What a minibinder needs to hold the helix-turn-helix of a GntR-type protein

An isoleucine stands exposed on a helix of this target, with a lysine and an arginine close by on the same helix and a serine in the loop just before it. A binder here has to cover a greasy side chain while satisfying polar and positively charged neighbors. The target is an HTH gntR-type domain-containing protein from Kosmotoga; GntR-type domains are best known as DNA-binding modules of bacterial transcription regulators. The binder is a 64-residue minibinder.

Every structure and every binding effect described here comes from computation, not from the bench.

Target sequence: MIIISSTNPDPFYKQIKDQIKREIISGRLKPNTRLPSVRALAKELNVSVITTKRAYADLEKEGLITTHQGQGTYVAEVNTELLKEQKLKELQQEIIKLMEIARELSIDPEEVIQIVKKWGGKK
Starting binder: GPLSREERASRAYDKARRIVEAKLGRRLSPHENDRLIDMLLRAHEANENFDEDDGVRTAKEFLA

The exposed isoleucine is the target's I50. In the starting model, the binder's helix 2 covers it with L40, L41 and H44, helped by F50 from a loop. I37 packs on the target's V49 and K53, while D38 and E45 form salt bridges with K53 and R54. On helix 1, E6 reaches the target's F12, V47, S48 and T51. The starting design is the first current lead, and each variant is compared with the lead of its moment.

Q: What does I37L/L40A do in helix 2? In the current lead, I37 packs on the target's V49 and K53, and L40 packs on I50.
A: The double variant is inferior by the score, so the starting design remains the current lead. The model offers no trustworthy pose for it, so its new contacts are unknown. Alanine is much smaller than leucine and probably covers less of I50, but the two mutations can't be separated.

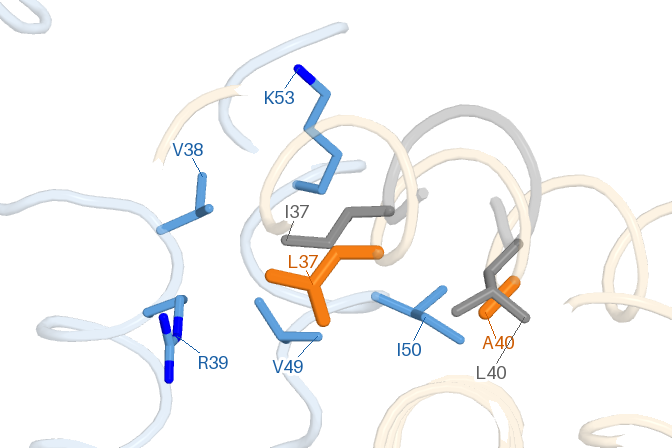
I37L/L40A modelled onto the current lead's pose near the target's V49, I50 and K53, with old side chains gray, new ones orange and target residues blue. Only one of the repeated predictions is pictured each time, with dashes for its possible hydrogen bonds; some don't hold up in repeat predictions, and the text doesn't count them.

Q: What if E6 loses its side chain while L40 changes shape, as in E6G/L40I? E6, on helix 1, packs on the target's F12 and V47 and hydrogen-bonds to S48, including its backbone, and to T51. L40 packs on I50.
A: This variant is expected to reduce affinity, and the lead is unchanged. No reliable pose emerges. Glycine has no side chain to replace E6's contacts, which is a likely part of the loss, though L40I may contribute.

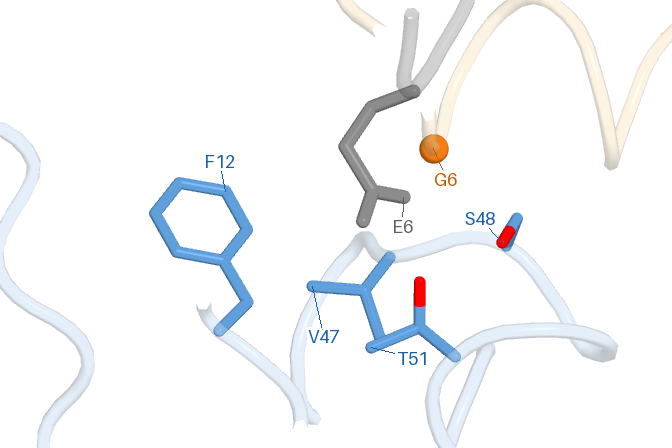
E6G modelled onto the current lead's pose, beside the target's F12, V47, S48 and T51.

Q: Can a positive charge serve at the same helix 1 position? E6K is a single mutation, replacing the glutamate that contacts F12, V47, S48 and T51.
A: It is predicted to be strongly deleterious, and E6 stays. The new contacts can't be read with confidence. With nothing else changed, the loss belongs to this mutation, and the likely reason is the swap of an acid for a base among partners that suited the acid.

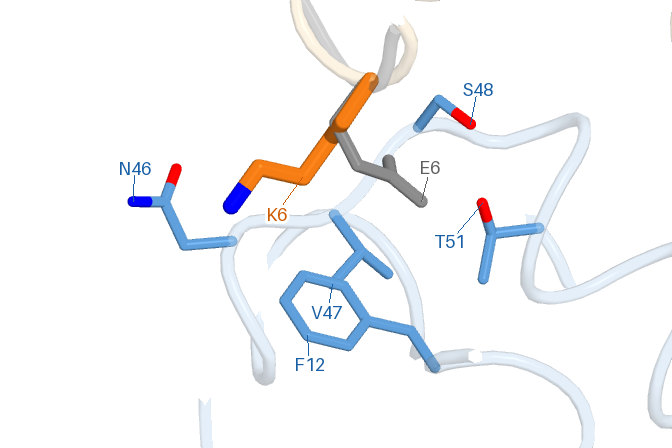
E6K modelled onto the current lead's pose, near the target's F12, V47, S48 and T51.

Q: How does helix 2 respond to I37V/L41E? I37 packs on the target's V49 and K53; L41 packs on I50 and R54.
A: By the score the variant is inferior, and it is not carried forward. Its interface isn't resolved well enough to describe. An acid at position 41 could in principle suit R54, but it also puts a charge where leucine covered I50, which may cost more. The smaller valine could matter too.

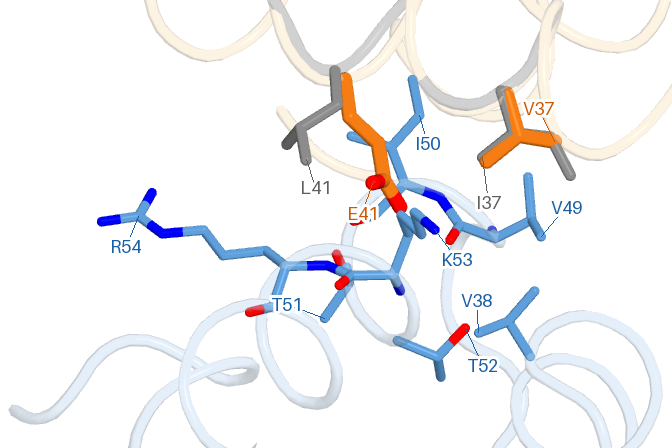
I37V/L41E modelled onto the current lead's pose, near the target's V49, I50, K53 and R54.

Q: Does a large aromatic suit position 40? I37V/L40Y changes two helix 2 residues, the first packed on V49 and K53, the second on I50.
A: The pair is predicted to be deleterious, and the lead holds. Without a dependable pose, the fate of the I50 contact is unclear. Tyrosine is bulkier and more polar than leucine, so it may fit less well, but I37V is a possible culprit as well.

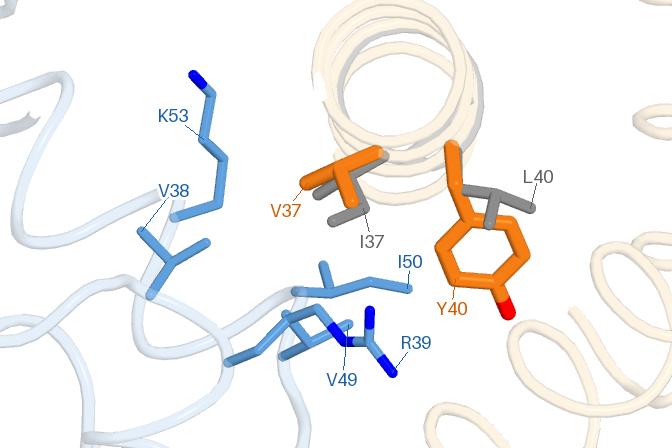
I37V/L40Y modelled onto the current lead's pose, near the target's V49, I50 and K53.

Q: Is a neutral polar side chain enough on helix 1? E6N/L40I replaces the glutamate that contacts F12, V47, S48 and T51, along with the leucine that packs on I50.
A: Affinity is expected to drop by a large margin, so both original residues stay. The new contacts remain uncertain. Asparagine can hydrogen-bond but is shorter than glutamate and carries no charge, a plausible reason for the loss, with L40I again a possible contributor.

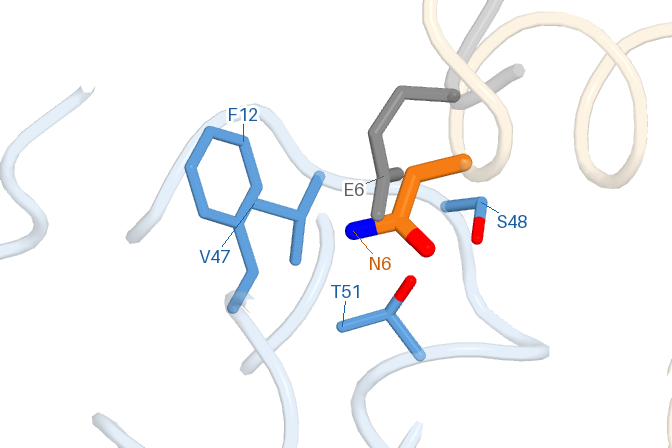
E6N modelled onto the current lead's pose, near the target's F12, V47, S48 and T51.

Q: What about a greasy residue at position 6 and an acid at position 41? In E6V/L41E, the first mutation replaces the contacts to F12, V47, S48 and T51, and the second replaces packing on I50 and R54.
A: This variant is far inferior by the score and is dropped. The model doesn't commit to an interface. Valine's side chain can't hydrogen-bond to S48 or T51, and glutamate is a poor match for I50; either change, or both, could explain the result.

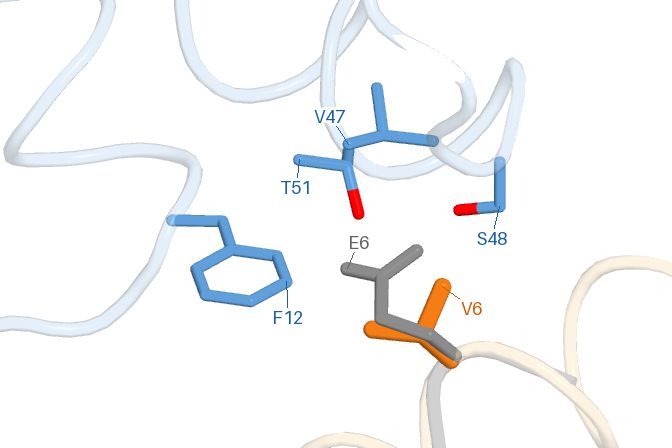
E6V modelled onto the current lead's pose, near the target's F12, V47, S48 and T51.

Q: Can the edge of the site be made greasier with E45L/F50M? E45, on helix 2, forms a salt bridge with the target's R54, while F50, in a loop, packs on I50.
A: The change is expected to reduce affinity, and the lead is kept. No clear contacts can be assigned to the new residues. Leucine can't form a salt bridge with R54, which probably hurts, but the exchange of phenylalanine for methionine isn't tested separately.

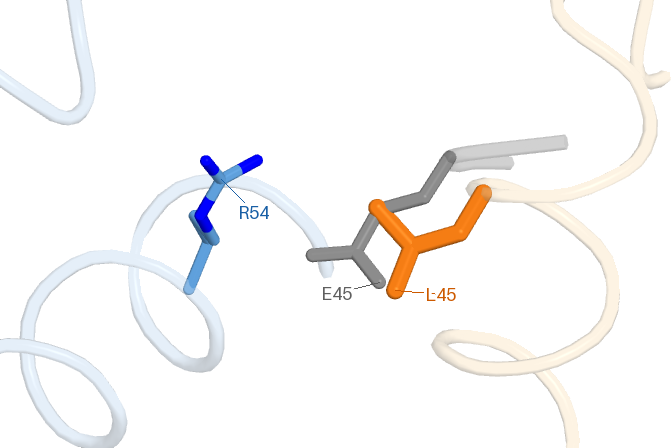
E45L near the target's R54.

Q: What follows from A9P/F50Y? A9, on helix 1, only grazes the target's S48 and I50, whereas the loop residue F50 packs on I50.
A: The variant is predicted to be severely deleterious, and neither mutation is kept. Its pose is too uncertain to interpret. Proline tends to disrupt a helix when placed inside one, so A9P is a reasonable suspect, though F50Y can't be cleared.

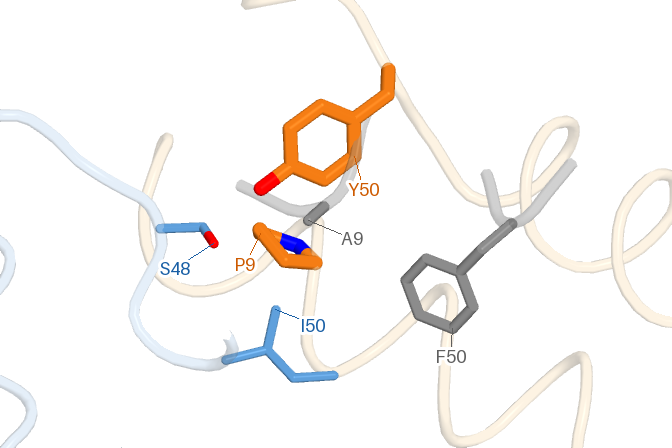
A9P/F50Y near the target's S48 and I50.

Q: Does arginine do the work of glutamate if a leucine sits nearby? E6R/S10L alters two helix 1 residues: E6, with its contacts to F12, V47, S48 and T51, and S10, which makes only slight contact with S48.
A: By the score it is inferior, so the starting design is still the lead. The contacts of the new pair aren't established. Arginine reverses the charge at position 6, a likely problem, while the effect of leucine at position 10 can't be isolated.

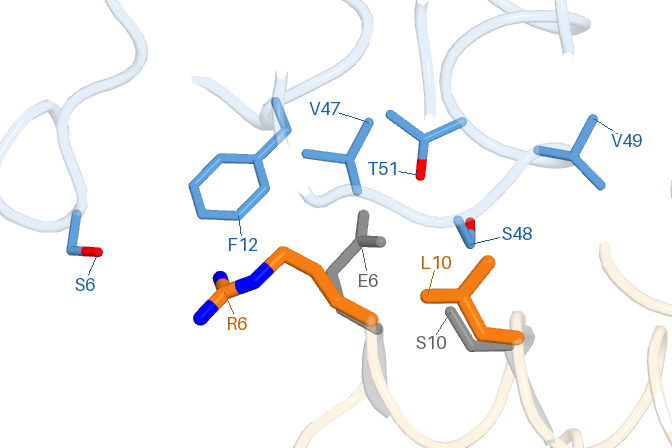
E6R/S10L modelled onto the current lead's pose, near the target's F12, V47, S48 and T51.

Q: How do H31F/I37M fare on helix 2? H31 hydrogen-bonds to the target's Q69, and I37 packs on V49 and K53.
A: Affinity is expected to fall, and both mutations are left behind. The model gives no firm picture of the new interface. Phenylalanine's side chain can't replace the hydrogen bond to Q69, which may account for part of the loss; the share due to I37M is unknown.

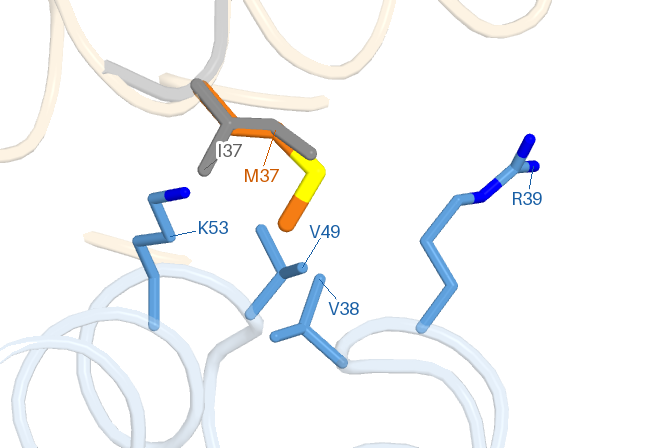
I37M modelled onto the current lead's pose, near the target's V49 and K53.

Q: Would leucine at position 6 make up in packing what it gives up in polarity? E6L acts alone, replacing the glutamate that touches F12 and V47 and hydrogen-bonds to S48 and T51.
A: It is predicted to be strongly deleterious, and E6 is retained. The new side chain's contacts can't be stated with confidence. Leucine is greasy enough for F12 and V47 but can't hydrogen-bond to S48 or T51, and that is probably what costs it.

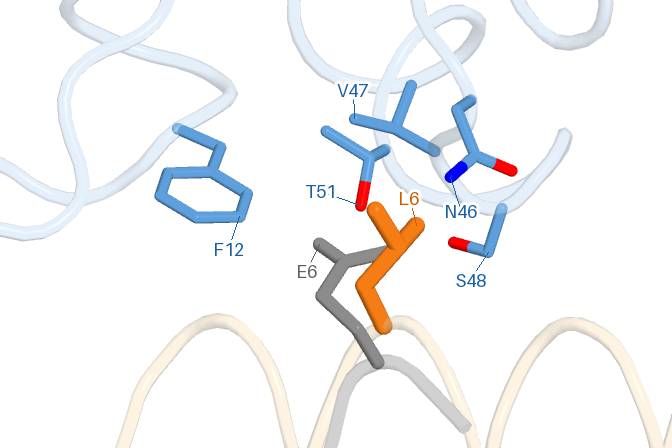
E6L modelled onto the current lead's pose, near the target's F12, V47, S48 and T51.

Q: What does a long, charged side chain do one helical turn beyond E6? S10K replaces a small serine that only brushes the target's S48.
A: This single mutation is far superior by the score, and S10K becomes the current lead. K10 now hydrogen-bonds to N46, at both its side chain and its backbone, and packs on V47 and S48. The likely reason is reach: lysine is long enough to engage a polar loop that serine hardly meets.

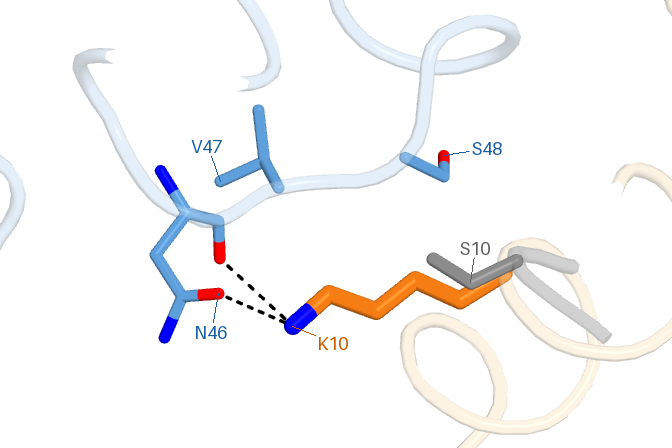
S10K near the target's N46, V47 and S48.

Q: On top of S10K, what do A9Q/H44D change? In this lead, A9 on helix 1 and H44 on helix 2 both pack on I50.
A: The pair is expected to enhance affinity, and it is carried forward as the new lead. Q9 keeps its packing on I50 and adds hydrogen bonds to S48 and T51; D44 still packs on I50. The modelled salt bridge between E45 and R54 disappears, however. Glutamine's polar side chain offers a plausible gain, but the credit can't be divided between the two mutations.

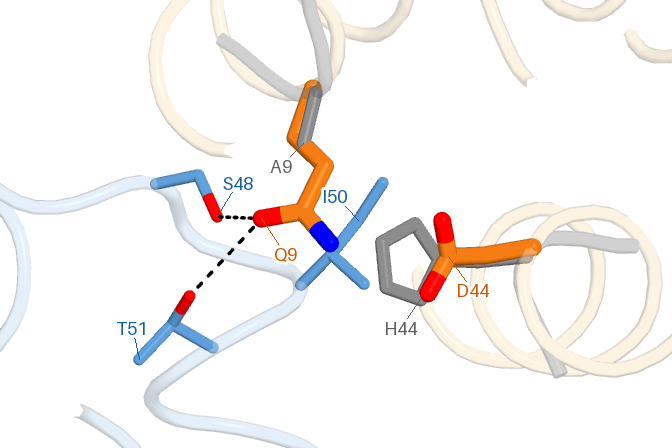
A9Q/H44D near the target's S48, I50 and T51.

Q: Can the acid and the greasy residue trade places, as in L41D/D44F? On helix 2 of the current lead, L41 packs on I50, K53 and R54, and D44 packs on I50.
A: The variant is predicted to be highly deleterious, and the lead stands. No convincing pose supports a contact-by-contact account. Aspartate is small and charged, so it probably covers I50 poorly from position 41, though D44F may share the blame.

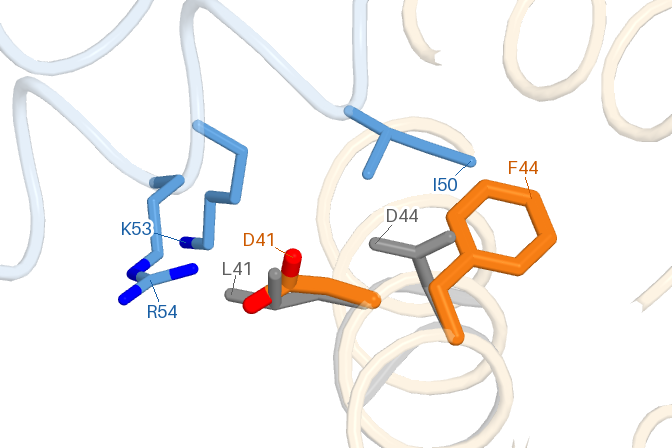
L41D/D44F modelled onto the current lead's pose, near the target's I50, K53 and R54.

Q: Is a shorter acid acceptable on helix 1? E6D/D38S shortens the residue that packs on F12 and V47 and hydrogen-bonds to T51 and the backbone of S48, and it also replaces D38, which packs on K53 from helix 2.
A: Superior by the score, the double variant becomes the current lead. D6 keeps its packing on F12 and V47 and its hydrogen bond to the S48 backbone, but not the one to T51. S38 scarcely meets K53. These contacts show no gain that explains the improvement, and which mutation brings it is unknown.

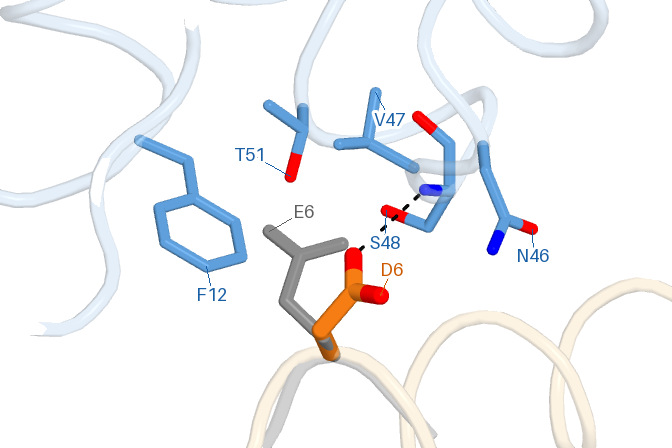
E6D near the target's F12, V47, S48 and T51.

Q: Does an aromatic ring improve the center of helix 2? L41F is tested alone, where leucine packs on the target's I50, K53 and R54.
A: It is expected to reduce affinity, so L41 stays. F41 still packs on K53 and R54 but no longer on I50. Elsewhere, D6 gains hydrogen bonds to S48 and T51, while D34 loses its salt bridge with K53. The bulkier ring probably suits this spot less well, and the gains at D6 don't make up for it.

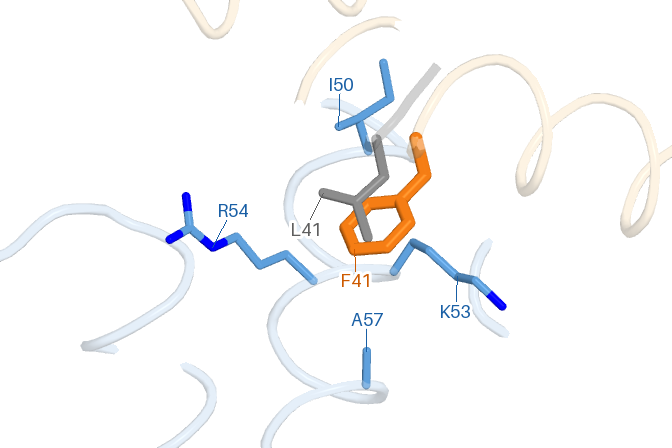
L41F near the target's I50, K53 and R54.

Q: Can a new charge pair with the target's R39? N33D changes a helix 2 asparagine that packs on that arginine.
A: The mutation is predicted to be neutral, and it isn't carried forward. D33 does form a salt bridge with R39, and the binder's Y13 gains a hydrogen bond to the same residue. The contacts alone don't explain why this brings no benefit; a surface-exposed salt bridge often adds little.

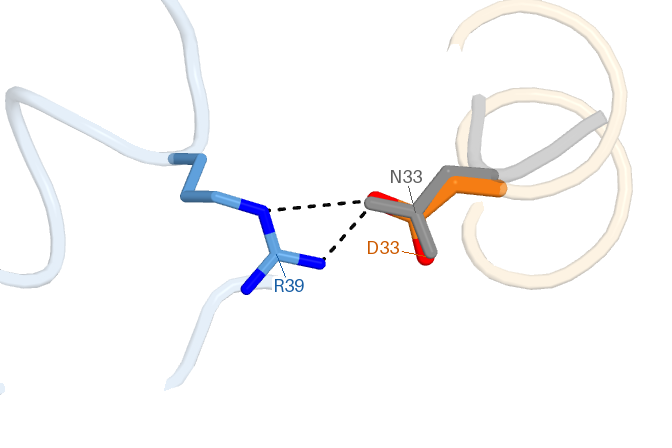
N33D near the target's R39.

The overall best is therefore the lead that combines E6D, A9Q, S10K, D38S and H44D. It is predicted to bind far better than the starting design.

Final binder: GPLSRDERQKRAYDKARRIVEAKLGRRLSPHENDRLISMLLRADEANENFDEDDGVRTAKEFLA

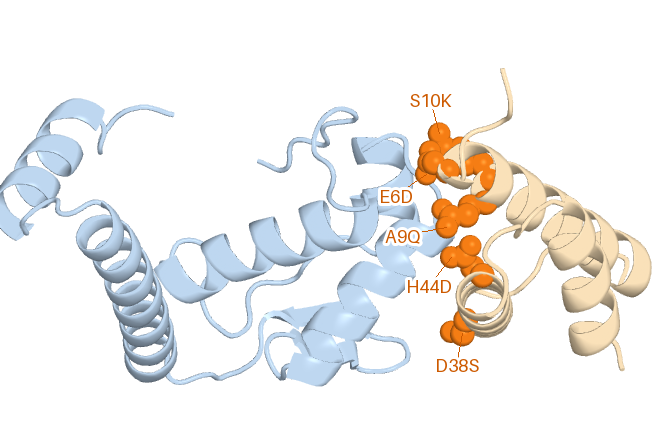
The whole modelled complex, with the target pale blue, the binder pale orange and the side chains that differ from the start shown as orange spheres.

What does this target want from a binder? The predictions favor an acid at position 6, beside F12, V47 and S48: glutamate and aspartate both serve, whereas lysine and leucine alone do badly, and glycine, asparagine, valine and arginine fail in pairs. Position 10 wants a long side chain that can hydrogen-bond to N46, and lysine there is the clearest single gain. Glutamine at position 9 looks useful for S48 and T51, though it is tested only together with H44D; proline there is best avoided.

On helix 2, the predictions favor keeping leucine at 41 to cover I50, since phenylalanine alone is worse and acids fail in combination. Isoleucine at 37 and leucine at 40 also look worth keeping, with less certainty, because their replacements are always tested in pairs. The same caution applies to H31 near Q69, E45 near R54 and F50 against I50. An added acid facing R39 appears optional. In short, the predicted recipe is a greasy patch over I50, an acid and a lysine on helix 1 for the loop before it, and no charge at position 41.